Designing an antibody Fv against an Anaerovibrio cation transporter

The target was a cation transporter from Anaerovibrio, possibly a single domain of it: MKKNIKLDGLDCAVCAGKMEDGISKLEGVKSCKISYMSQRMIIDVEDGSYDTVMKSAKKIIHDLEPDVIING

Starting Fv, with heavy (HC) and light (LC) chains each numbered sequentially: VH: QVQLVESGGGVVQPGRSLRLSCAASGFTFSDYDMHWVRQTPDRGLEWVAIINFDGTRKFYADSVKGRFTISRDNYKNTLYLQMNSLRAEDTAVYFCARTLEAHTSVQLMYYWGQGTLVTVSS VL: DIQMTQSPSTLSASVGDRVTITCRASQSIDDYLAWYQQKPGKAPKLLIYKASTLQTGVPSRFSGSGSGTEFTLTISGLQPDDFVTYYCLQYASLFTFGQGTKVEIK

Structure prediction before any mutation:
């Protein structure tokens, strides 16, 4: 299951890369790509894992950039 | 397969304007962020501007802010650079470039055109 | 914005030599440093990104190292095709190229 999620306020290339690396390591994540130029995350998760993955992904994003608004 | 072709270069006087075009083929243009980069023998490579895949976000080098505008037409698969108030130091070969991947944290220039020469001279 | 200082401007070497090119950033860029190669009349070619990761298809005689503000490109065993120009690029905060290093024979 692939999702395109808006990350309002993401403006740091290093932070986007760290988010991408951290989220890609989560159990249930097939792939994660984050662009600060477009302020978007494209995440592909195993079916049935979405809610658990997104809880962890939001924590990773918030810990790196507390002001980012996750629309998805 | 990926092909980028710049055009619109030429000789212009200082203070004048010029619009460069970059025709794209061999990929889905509307998925990719695009750059302009310029080069002179004396100063080497200089990044000029980036525009994201849908054209909603644009960023410029300080040396061109307020004078240059990057834009794209995703129906025509064409990237543009509008250059106003041209100066002698804007004389360069101008390249357009595409990122390696779409929607990624790595916004590096990977596929390049062959360049178009802009000469700003009295 | 971030300035990049690349040295040397010109480097003379022989086939088979080991050479090192240095880039310094005016502030930390973590490992967001790329190296490009450019042959005369051609577009730049990406060699290394993230300071030390070889791009696919790049020969293993090229290596990169560094983090923070100091970075090196090392070419171990120069080949005839390596006598060209090299640029570093920071991509942590927009994009800034170094001034370039021309590697010349002899």
């Amino acid at each position: 299951m692939k999702k395109n999620i808006k990350l309002d306020g993401l403006d740091c290339a290093v932070c986007a890369g760290k988010m991408e690396d951290g989220i890609s390591k989560l159990e249930g994540v097939k792939s994660c790509k984050i662009s600060y130029m477009s302020q978007r995350m494209i995440i592909d998760v195993e079916d049935g894992s979405y809610d658990t993955v997104m809880k962890s992904a939001k924590k990773i994003i918030h810990d790196l950039e507390p002001d980012v608004i996750i629309n998805g | 397969q990926v092909q980028l072709v710049e055009s619109g270069g030429g000789v212009v006087q200082p203070g004048r304007s010029l619009r460069l075009s970059c025709a794209a083929s061999g990929f889905t243009f509307s998925d990719y962020d695009m750059h302009w980069v310029r080069q002179t023998p004396d100063r080497g490579l200089e990044w000029v501007a980036i525009i994201n895949f849908d054209g909603t976000r644009k960023f410029y080098a300080d040396s061109v802010k307020g004078r240059f505008t990057i834009s794209r037409d995703n129906y025509k698969n064409t990237l543009y650079l509008q250059m106003n108030s041209l100066r002698a130091e804007d004389t360069a070969v101008y390249f357009c470039a595409r990122t390696l991947e779409a929607h990624t944290s790595v916004q590096l220039m990977y596929y390049w055109g062959q360049g178009t020469l802009v000469t700003v001279s009295s | 914005d971030i300035q990049m200082t690349q040295s040397p401007s010109t480097l003379s070497a022989s086939v088979g030599d080991r050479v090192t090119i240095t880039c310094r950033a005016s502030q930390s860029i973590d490992d967001y440093l790329a190296w490009y190669q450019q042959k005369p009349g051609k577009a730049p070619k990406l060699l290394i990104y993230k300071a030390s990761t070889l791009q696919t298809g790049v020969p293993s005689r090229f290596s990169g190292s560094g983090s923070g503000t100091e970075f090196t490109l090392t070419i171990s065993g120069l080949q005839p095709d390596d006598f060209v120009t090299y640029y570093c690029l920071q991509y942590a905060s927009l994009f800034t190229f170094g001034q370039g290093t021309k590697v010349e024979i002899k």

All structures and binding effects here were computed, not measured, and should be read as predictions.

1. LC Y32F/L94I was predicted to bind worse than the starting design, which remained the parent. Phe32 still lay against target Ala13 and Val14, but lacked the hydroxyl for tyrosine's hydrogen bond to the Ala13 backbone. LC Ile94 only grazed target Tyr36, and the HC Ser105 backbone lost its bond to target Glu20. Giving up polar contacts with nothing in return may explain the result.

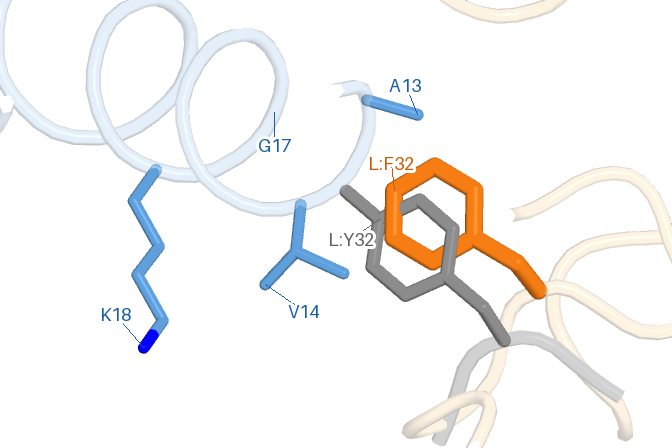
LC Y32F beside target Ala13, Val14, Gly17 and Lys18, with the old side chain gray, the new one orange and the target blue. Here and below, any dashes link polar atoms that lie close in one sampled model; a bond that most other predictions lack is treated as absent in the text.

2. LC F95D was predicted to impair binding severely. In the parent, LC Phe95 joined HC Ile50, Phe59 and Gln107 around target Met37. The variant could not be placed reliably on the target, plausibly because a small, charged aspartate is a poor partner for a nonpolar methionine.

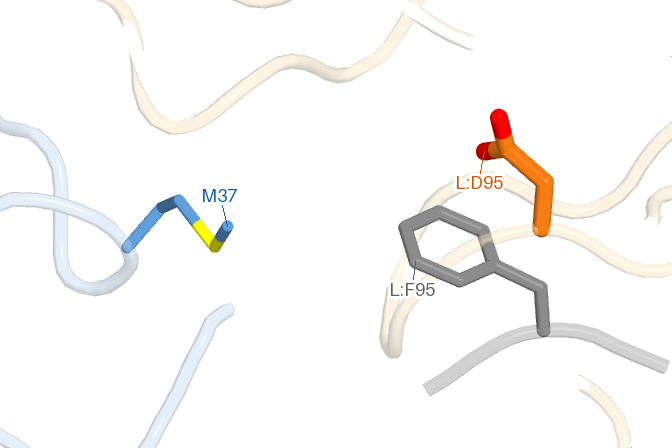
LC F95D with target Met37.

3. LC F95L was predicted to bind more weakly. Leucine kept the position nonpolar but made no consistent contact, suggesting that reaching target Met37 took the larger ring. Hydrogen bonds also disappeared between the HC Ser105 backbone and target Glu20, HC Gln107 and target Ser35, and LC Tyr32 and target Ala13.

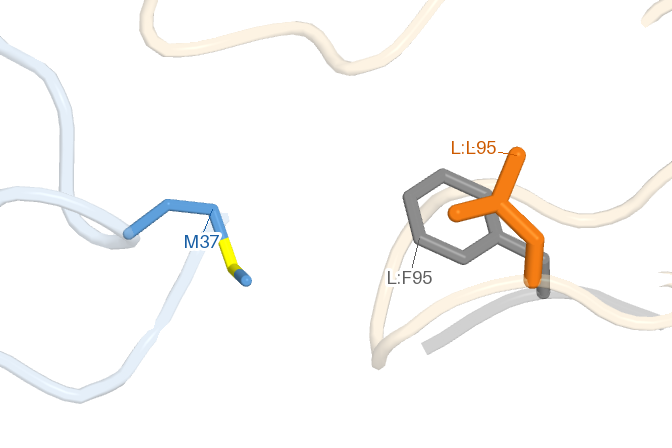
LC F95L with target Met37.

4. HC F59P/S105D was predicted to bind far worse. Phe59 had rested against target Met37, while HC Ser105 had touched target Ala16 and hydrogen-bonded to Glu20 and the Ile34 backbone. No dependable model emerged. Proline may have distorted CDR-H2 while removing a ring, and aspartate may have been repelled by target Glu20.

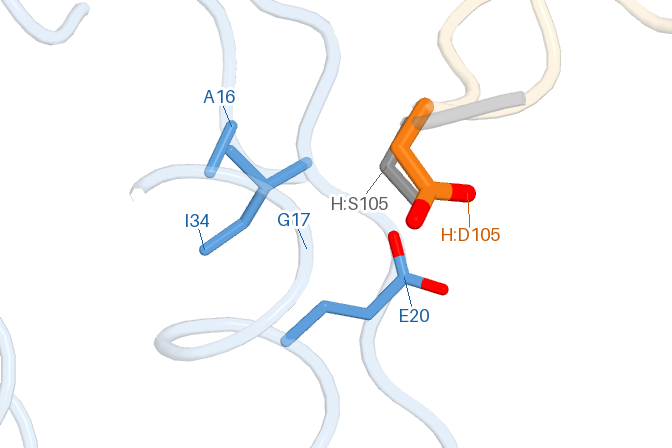
HC S105D among target Ala16, Gly17, Glu20 and Ile34.

5. HC E101G/A102I was predicted to impair binding. Both original CDR-H3 residues only brushed target Lys33; isoleucine still did, whereas glycine made no lasting contact. These small differences did not explain the outcome, although glycine may have loosened the loop.

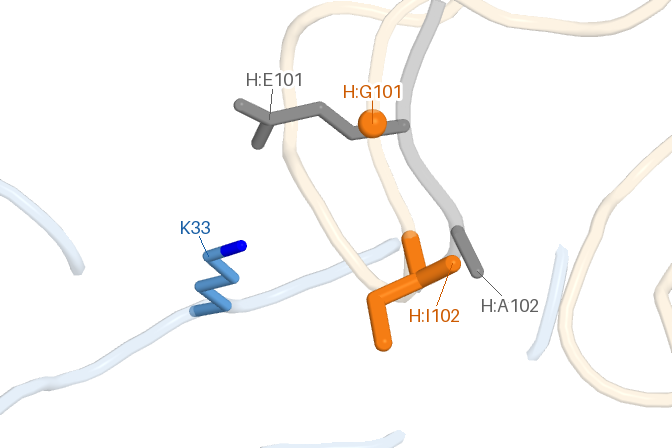
HC E101G/A102I near target Lys33.

6. HC Q107E with LC Y32W was predicted to bind better and became the parent. Tryptophan gave up the hydrogen bond to target Ala13, but its broader ring covered Gly17 as well as Ala13 and Val14. Glycine leaves a helix surface open, which may suit a flat ring. HC Glu107 stayed against target Met37 without glutamine's bond to Ser35. Meanwhile, HC Ser105 left target Ala16 and Glu20, settled against Tyr36 and gained hydrogen bonds to the Ile34 and Tyr36 backbones. Neither substitution could be credited alone.

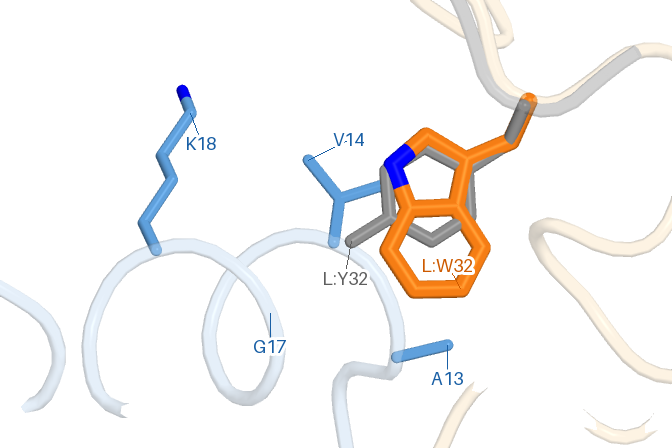
LC Y32W beside target Ala13, Val14, Gly17 and Lys18.

7. HC A102D with LC W32F was predicted to bind much more weakly than the new parent. HC Asp102 formed a salt bridge with target Lys33, which alanine had only skimmed, and HC Phe53 reached target Arg40. However, the smaller LC ring no longer covered target Gly17, and HC Ser105 lost its newly gained contacts. A new salt bridge was apparently not enough to offset a poorer fit elsewhere.

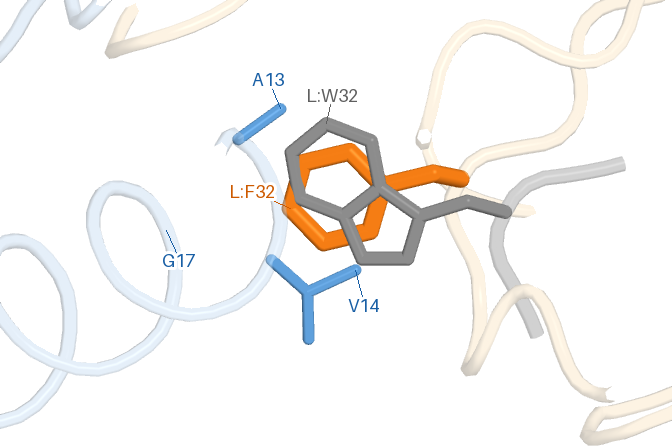
LC W32F beside target Ala13, Val14 and Gly17.

8. HC F53Y/T56S was predicted to improve binding, and both substitutions were carried forward. Tyr53 kept the ring's contact with target Ser38 and added both packing and a hydrogen bond with Arg40. HC His103 also engaged that arginine, while HC Thr104 traded its bond to target Glu20 for contact with Lys33. Neither threonine nor serine at HC position 56 touched the target consistently, so tyrosine was the likelier contributor, though it was not tested alone.

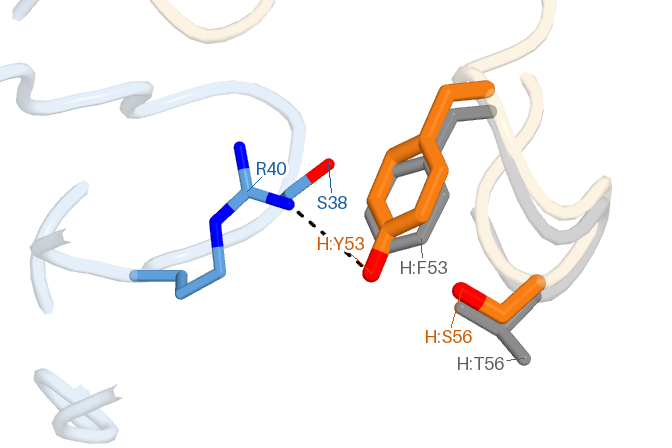
HC F53Y/T56S with target Ser38 and Arg40.

9. HC F59W with LC L94P was predicted to bind far worse. HC Phe59 had bordered target Met37, and LC Leu94 had lightly touched target Tyr36 and Met37. The variant's binding geometry was uncertain. Tryptophan may have crowded the methionine, or proline may have bent CDR-L3 beside LC Phe95.

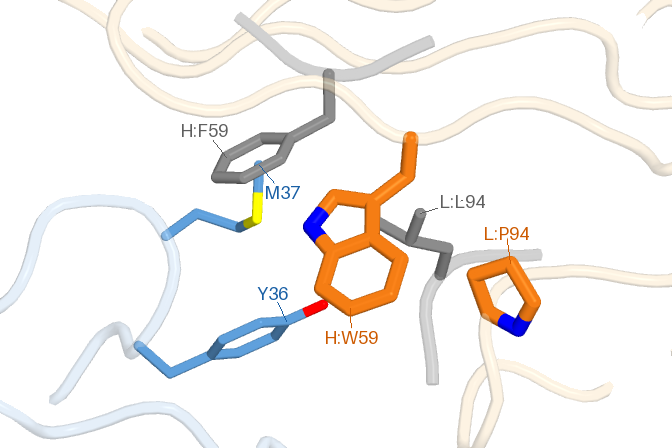
HC F59W and LC L94P near target Tyr36 and Met37.

10. LC D30I/Y91V was predicted to impair binding greatly. Asp30 had lain against target Val14 and formed a salt bridge with Lys18, whereas uncharged isoleucine scarcely reached either. LC position 91 stayed marginal to target Ala13, and HC Thr104 switched from target Lys33 back to Glu20. The lost aspartate contacts could have mattered, as could shrinking LC Tyr91 to a short, branched residue.

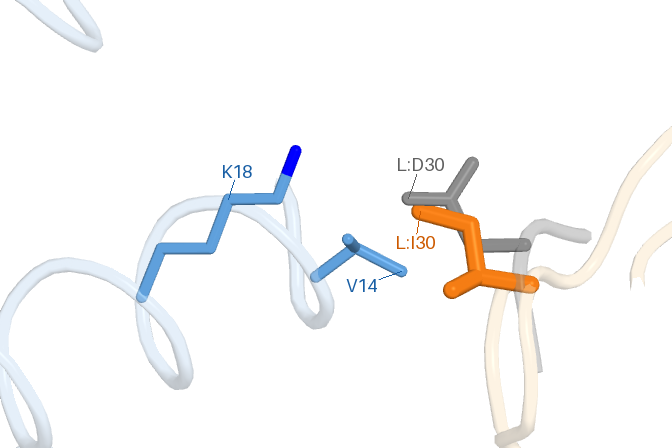
LC D30I beside target Val14 and Lys18.

11. With HC H103R/E107K, the Fv was predicted to bind much more weakly. His103 had fitted against target Lys33, Arg40 and Ile42, hydrogen-bonding to Arg40, and HC Glu107 had flanked target Met37. No trustworthy complex was obtained. Adding positive charge near the target's lysine and arginine probably caused repulsion.

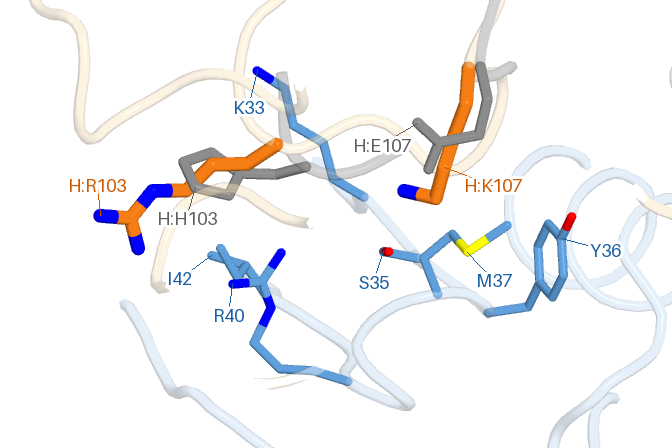
HC H103R/E107K overlaid on the parent's pose, with target Lys33, Met37, Arg40 and Ile42.

12. HC S105D with LC F95V was predicted to bind far worse. HC Ser105 had bonded to the backbones of target Ile34 and Tyr36, and LC Phe95 had met target Met37. The new contacts could not be established, but aspartate may have fitted the serine's site poorly, and valine was probably too short to replace the ring.

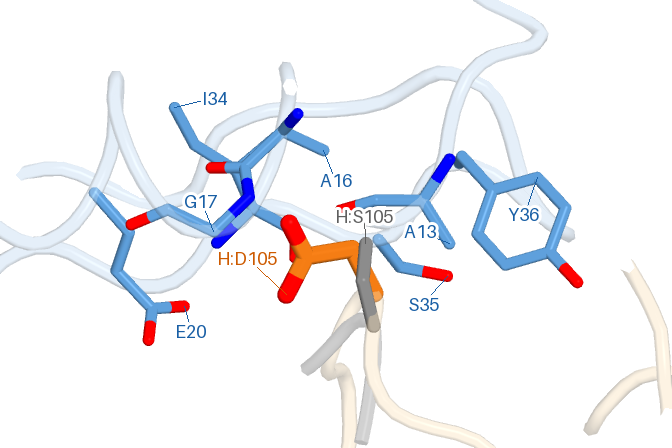
HC S105D overlaid on the parent's pose, with target Glu20, Ile34, Ser35 and Tyr36.

13. HC Y53L/A102W was predicted to impair binding sharply, and its placement was unresolved. Leucine lacked the ring and hydroxyl that Tyr53 had presented to target Ser38 and Arg40. Tryptophan also added considerable bulk where HC Ala102 had just reached target Lys33. Either change could have been responsible.

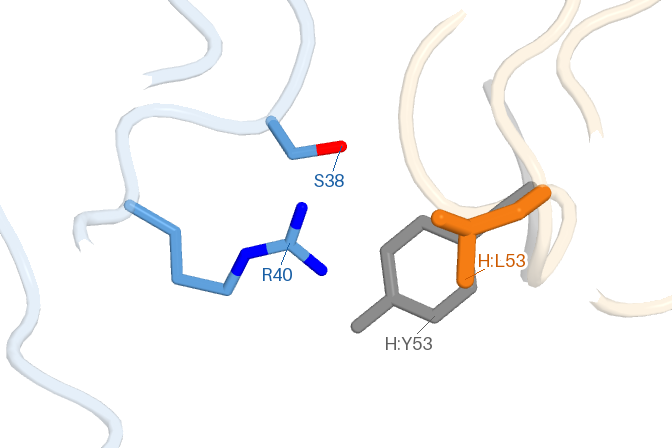
HC Y53L overlaid on the parent's pose, with target Ser38 and Arg40.

14. HC A102L/S105G was predicted to bind much more weakly and gave no reliable bound structure. Leucine enlarged a residue at the fringe of target Lys33. Glycine could in principle keep the main-chain bond to target Ile34, but had no hydroxyl to offer the Ile34 and Tyr36 backbones, and may have made CDR-H3 too flexible.

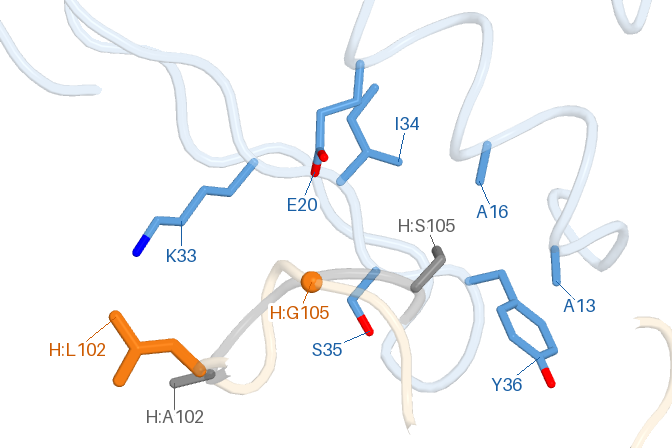
HC A102L/S105G overlaid on the parent's pose, with target Glu20, Lys33, Ile34 and Tyr36.

15. HC D33G with LC L94T was predicted to bind far worse. HC Asp33 had made only glancing contact with target Ser35 and Met37, as had LC Leu94 with target Tyr36 and Met37. The variant could not be positioned with confidence, and such light contacts did not account for the large effect. One or both residues may have supported the loops around the methionine.

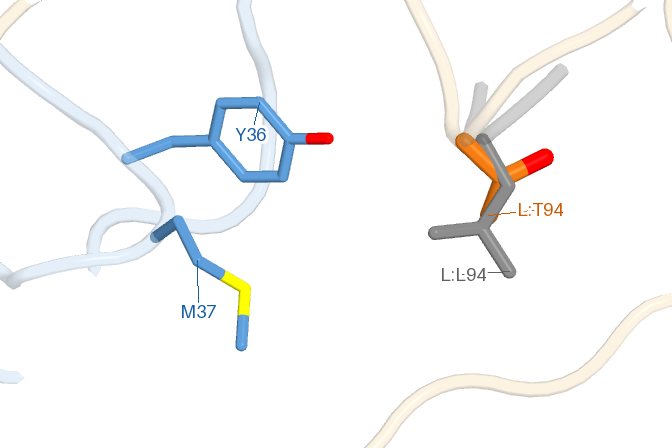
LC L94T near target Tyr36 and Met37.

16. LC Y91M was predicted to bind more tightly and became the parent. Methionine, like tyrosine, hardly touched target Ala13. HC Thr104 exchanged its contact with target Lys33 for a hydrogen bond to Glu20, and LC Asp30 lost its salt bridge to target Lys18. Both shifts had also occurred in variant 10, so they did not explain the gain. A flexible methionine may simply have fitted better among the antibody's own loops.

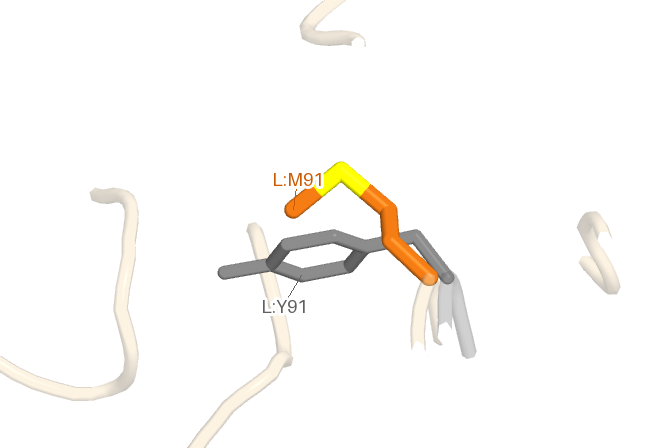
LC Y91M, with no target residue near enough to be drawn.

17. HC T104Y/E107D was predicted to impair binding severely. Thr104 had hydrogen-bonded to target Glu20, and HC Glu107 had lain alongside target Met37. With no credible model of the variant, the cause remained uncertain: tyrosine may have been too bulky, or aspartate too short to cover the methionine.

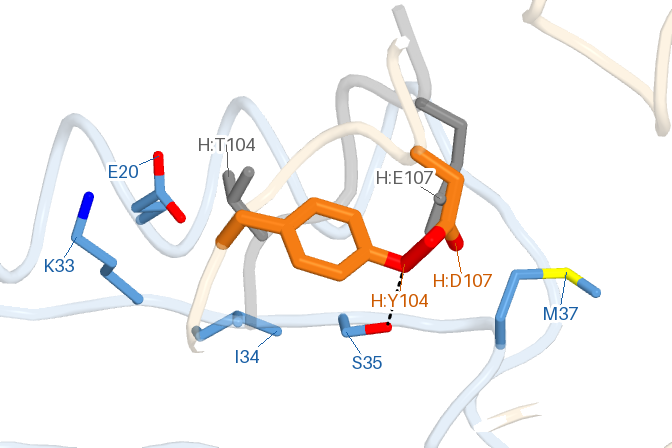
HC T104Y/E107D with target Glu20, Lys33, Ile34, Ser35 and Met37.

The best design was variant 16, carrying HC F53Y/T56S/Q107E and LC Y32W/Y91M. It was predicted to bind far better than the starting Fv, with a confidently modeled interface.

Final sequence: VH: QVQLVESGGGVVQPGRSLRLSCAASGFTFSDYDMHWVRQTPDRGLEWVAIINYDGSRKFYADSVKGRFTISRDNYKNTLYLQMNSLRAEDTAVYFCARTLEAHTSVELMYYWGQGTLVTVSS VL: DIQMTQSPSTLSASVGDRVTITCRASQSIDDWLAWYQQKPGKAPKLLIYKASTLQTGVPSRFSGSGSGTEFTLTISGLQPDDFVTYYCLQMASLFTFGQGTKVEIK

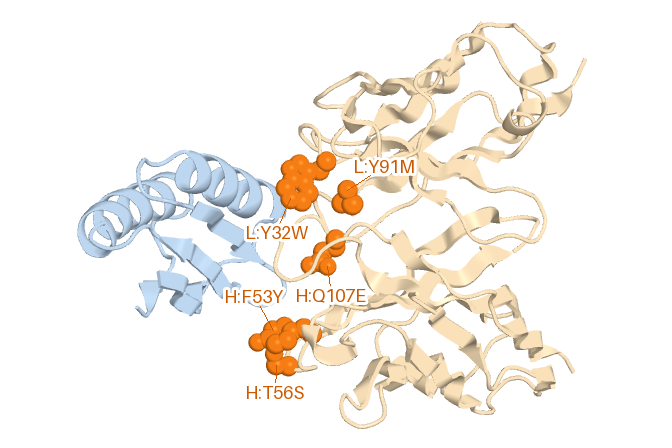
The final complex, with the target pale blue, the Fv pale orange and the substituted side chains as orange spheres.

The predictions favored a mostly nonpolar enclosure for target Met37, built from HC Ile50, HC Phe59, LC Phe95 and the long side chain of HC Glu107, with HC Arg57 bonding to the methionine's backbone. The clearest evidence concerned LC position 95, where phenylalanine outperformed both leucine and aspartate. Along the target helix, the preferred arrangement was a broad ring, LC Trp32, over target Ala13, Val14 and Gly17, with LC Asp30 alongside and methionine at LC position 91.

On the polar side, the predictions favored a small hydroxyl residue at HC position 105 for the target's Ile34 and Tyr36 backbones, HC Thr104 for target Glu20, and HC Asn52 for target Ser38. Hydrogen-bonding rings, HC Tyr53 and His103, suited target Arg40. Close fit appeared to matter more than salt bridges. Variants were predicted to bind worse when they put proline or glycine into the loops, added positive charge or much bulk to CDR-H3, or placed aspartate at HC position 105, although each of these warnings came from paired substitutions.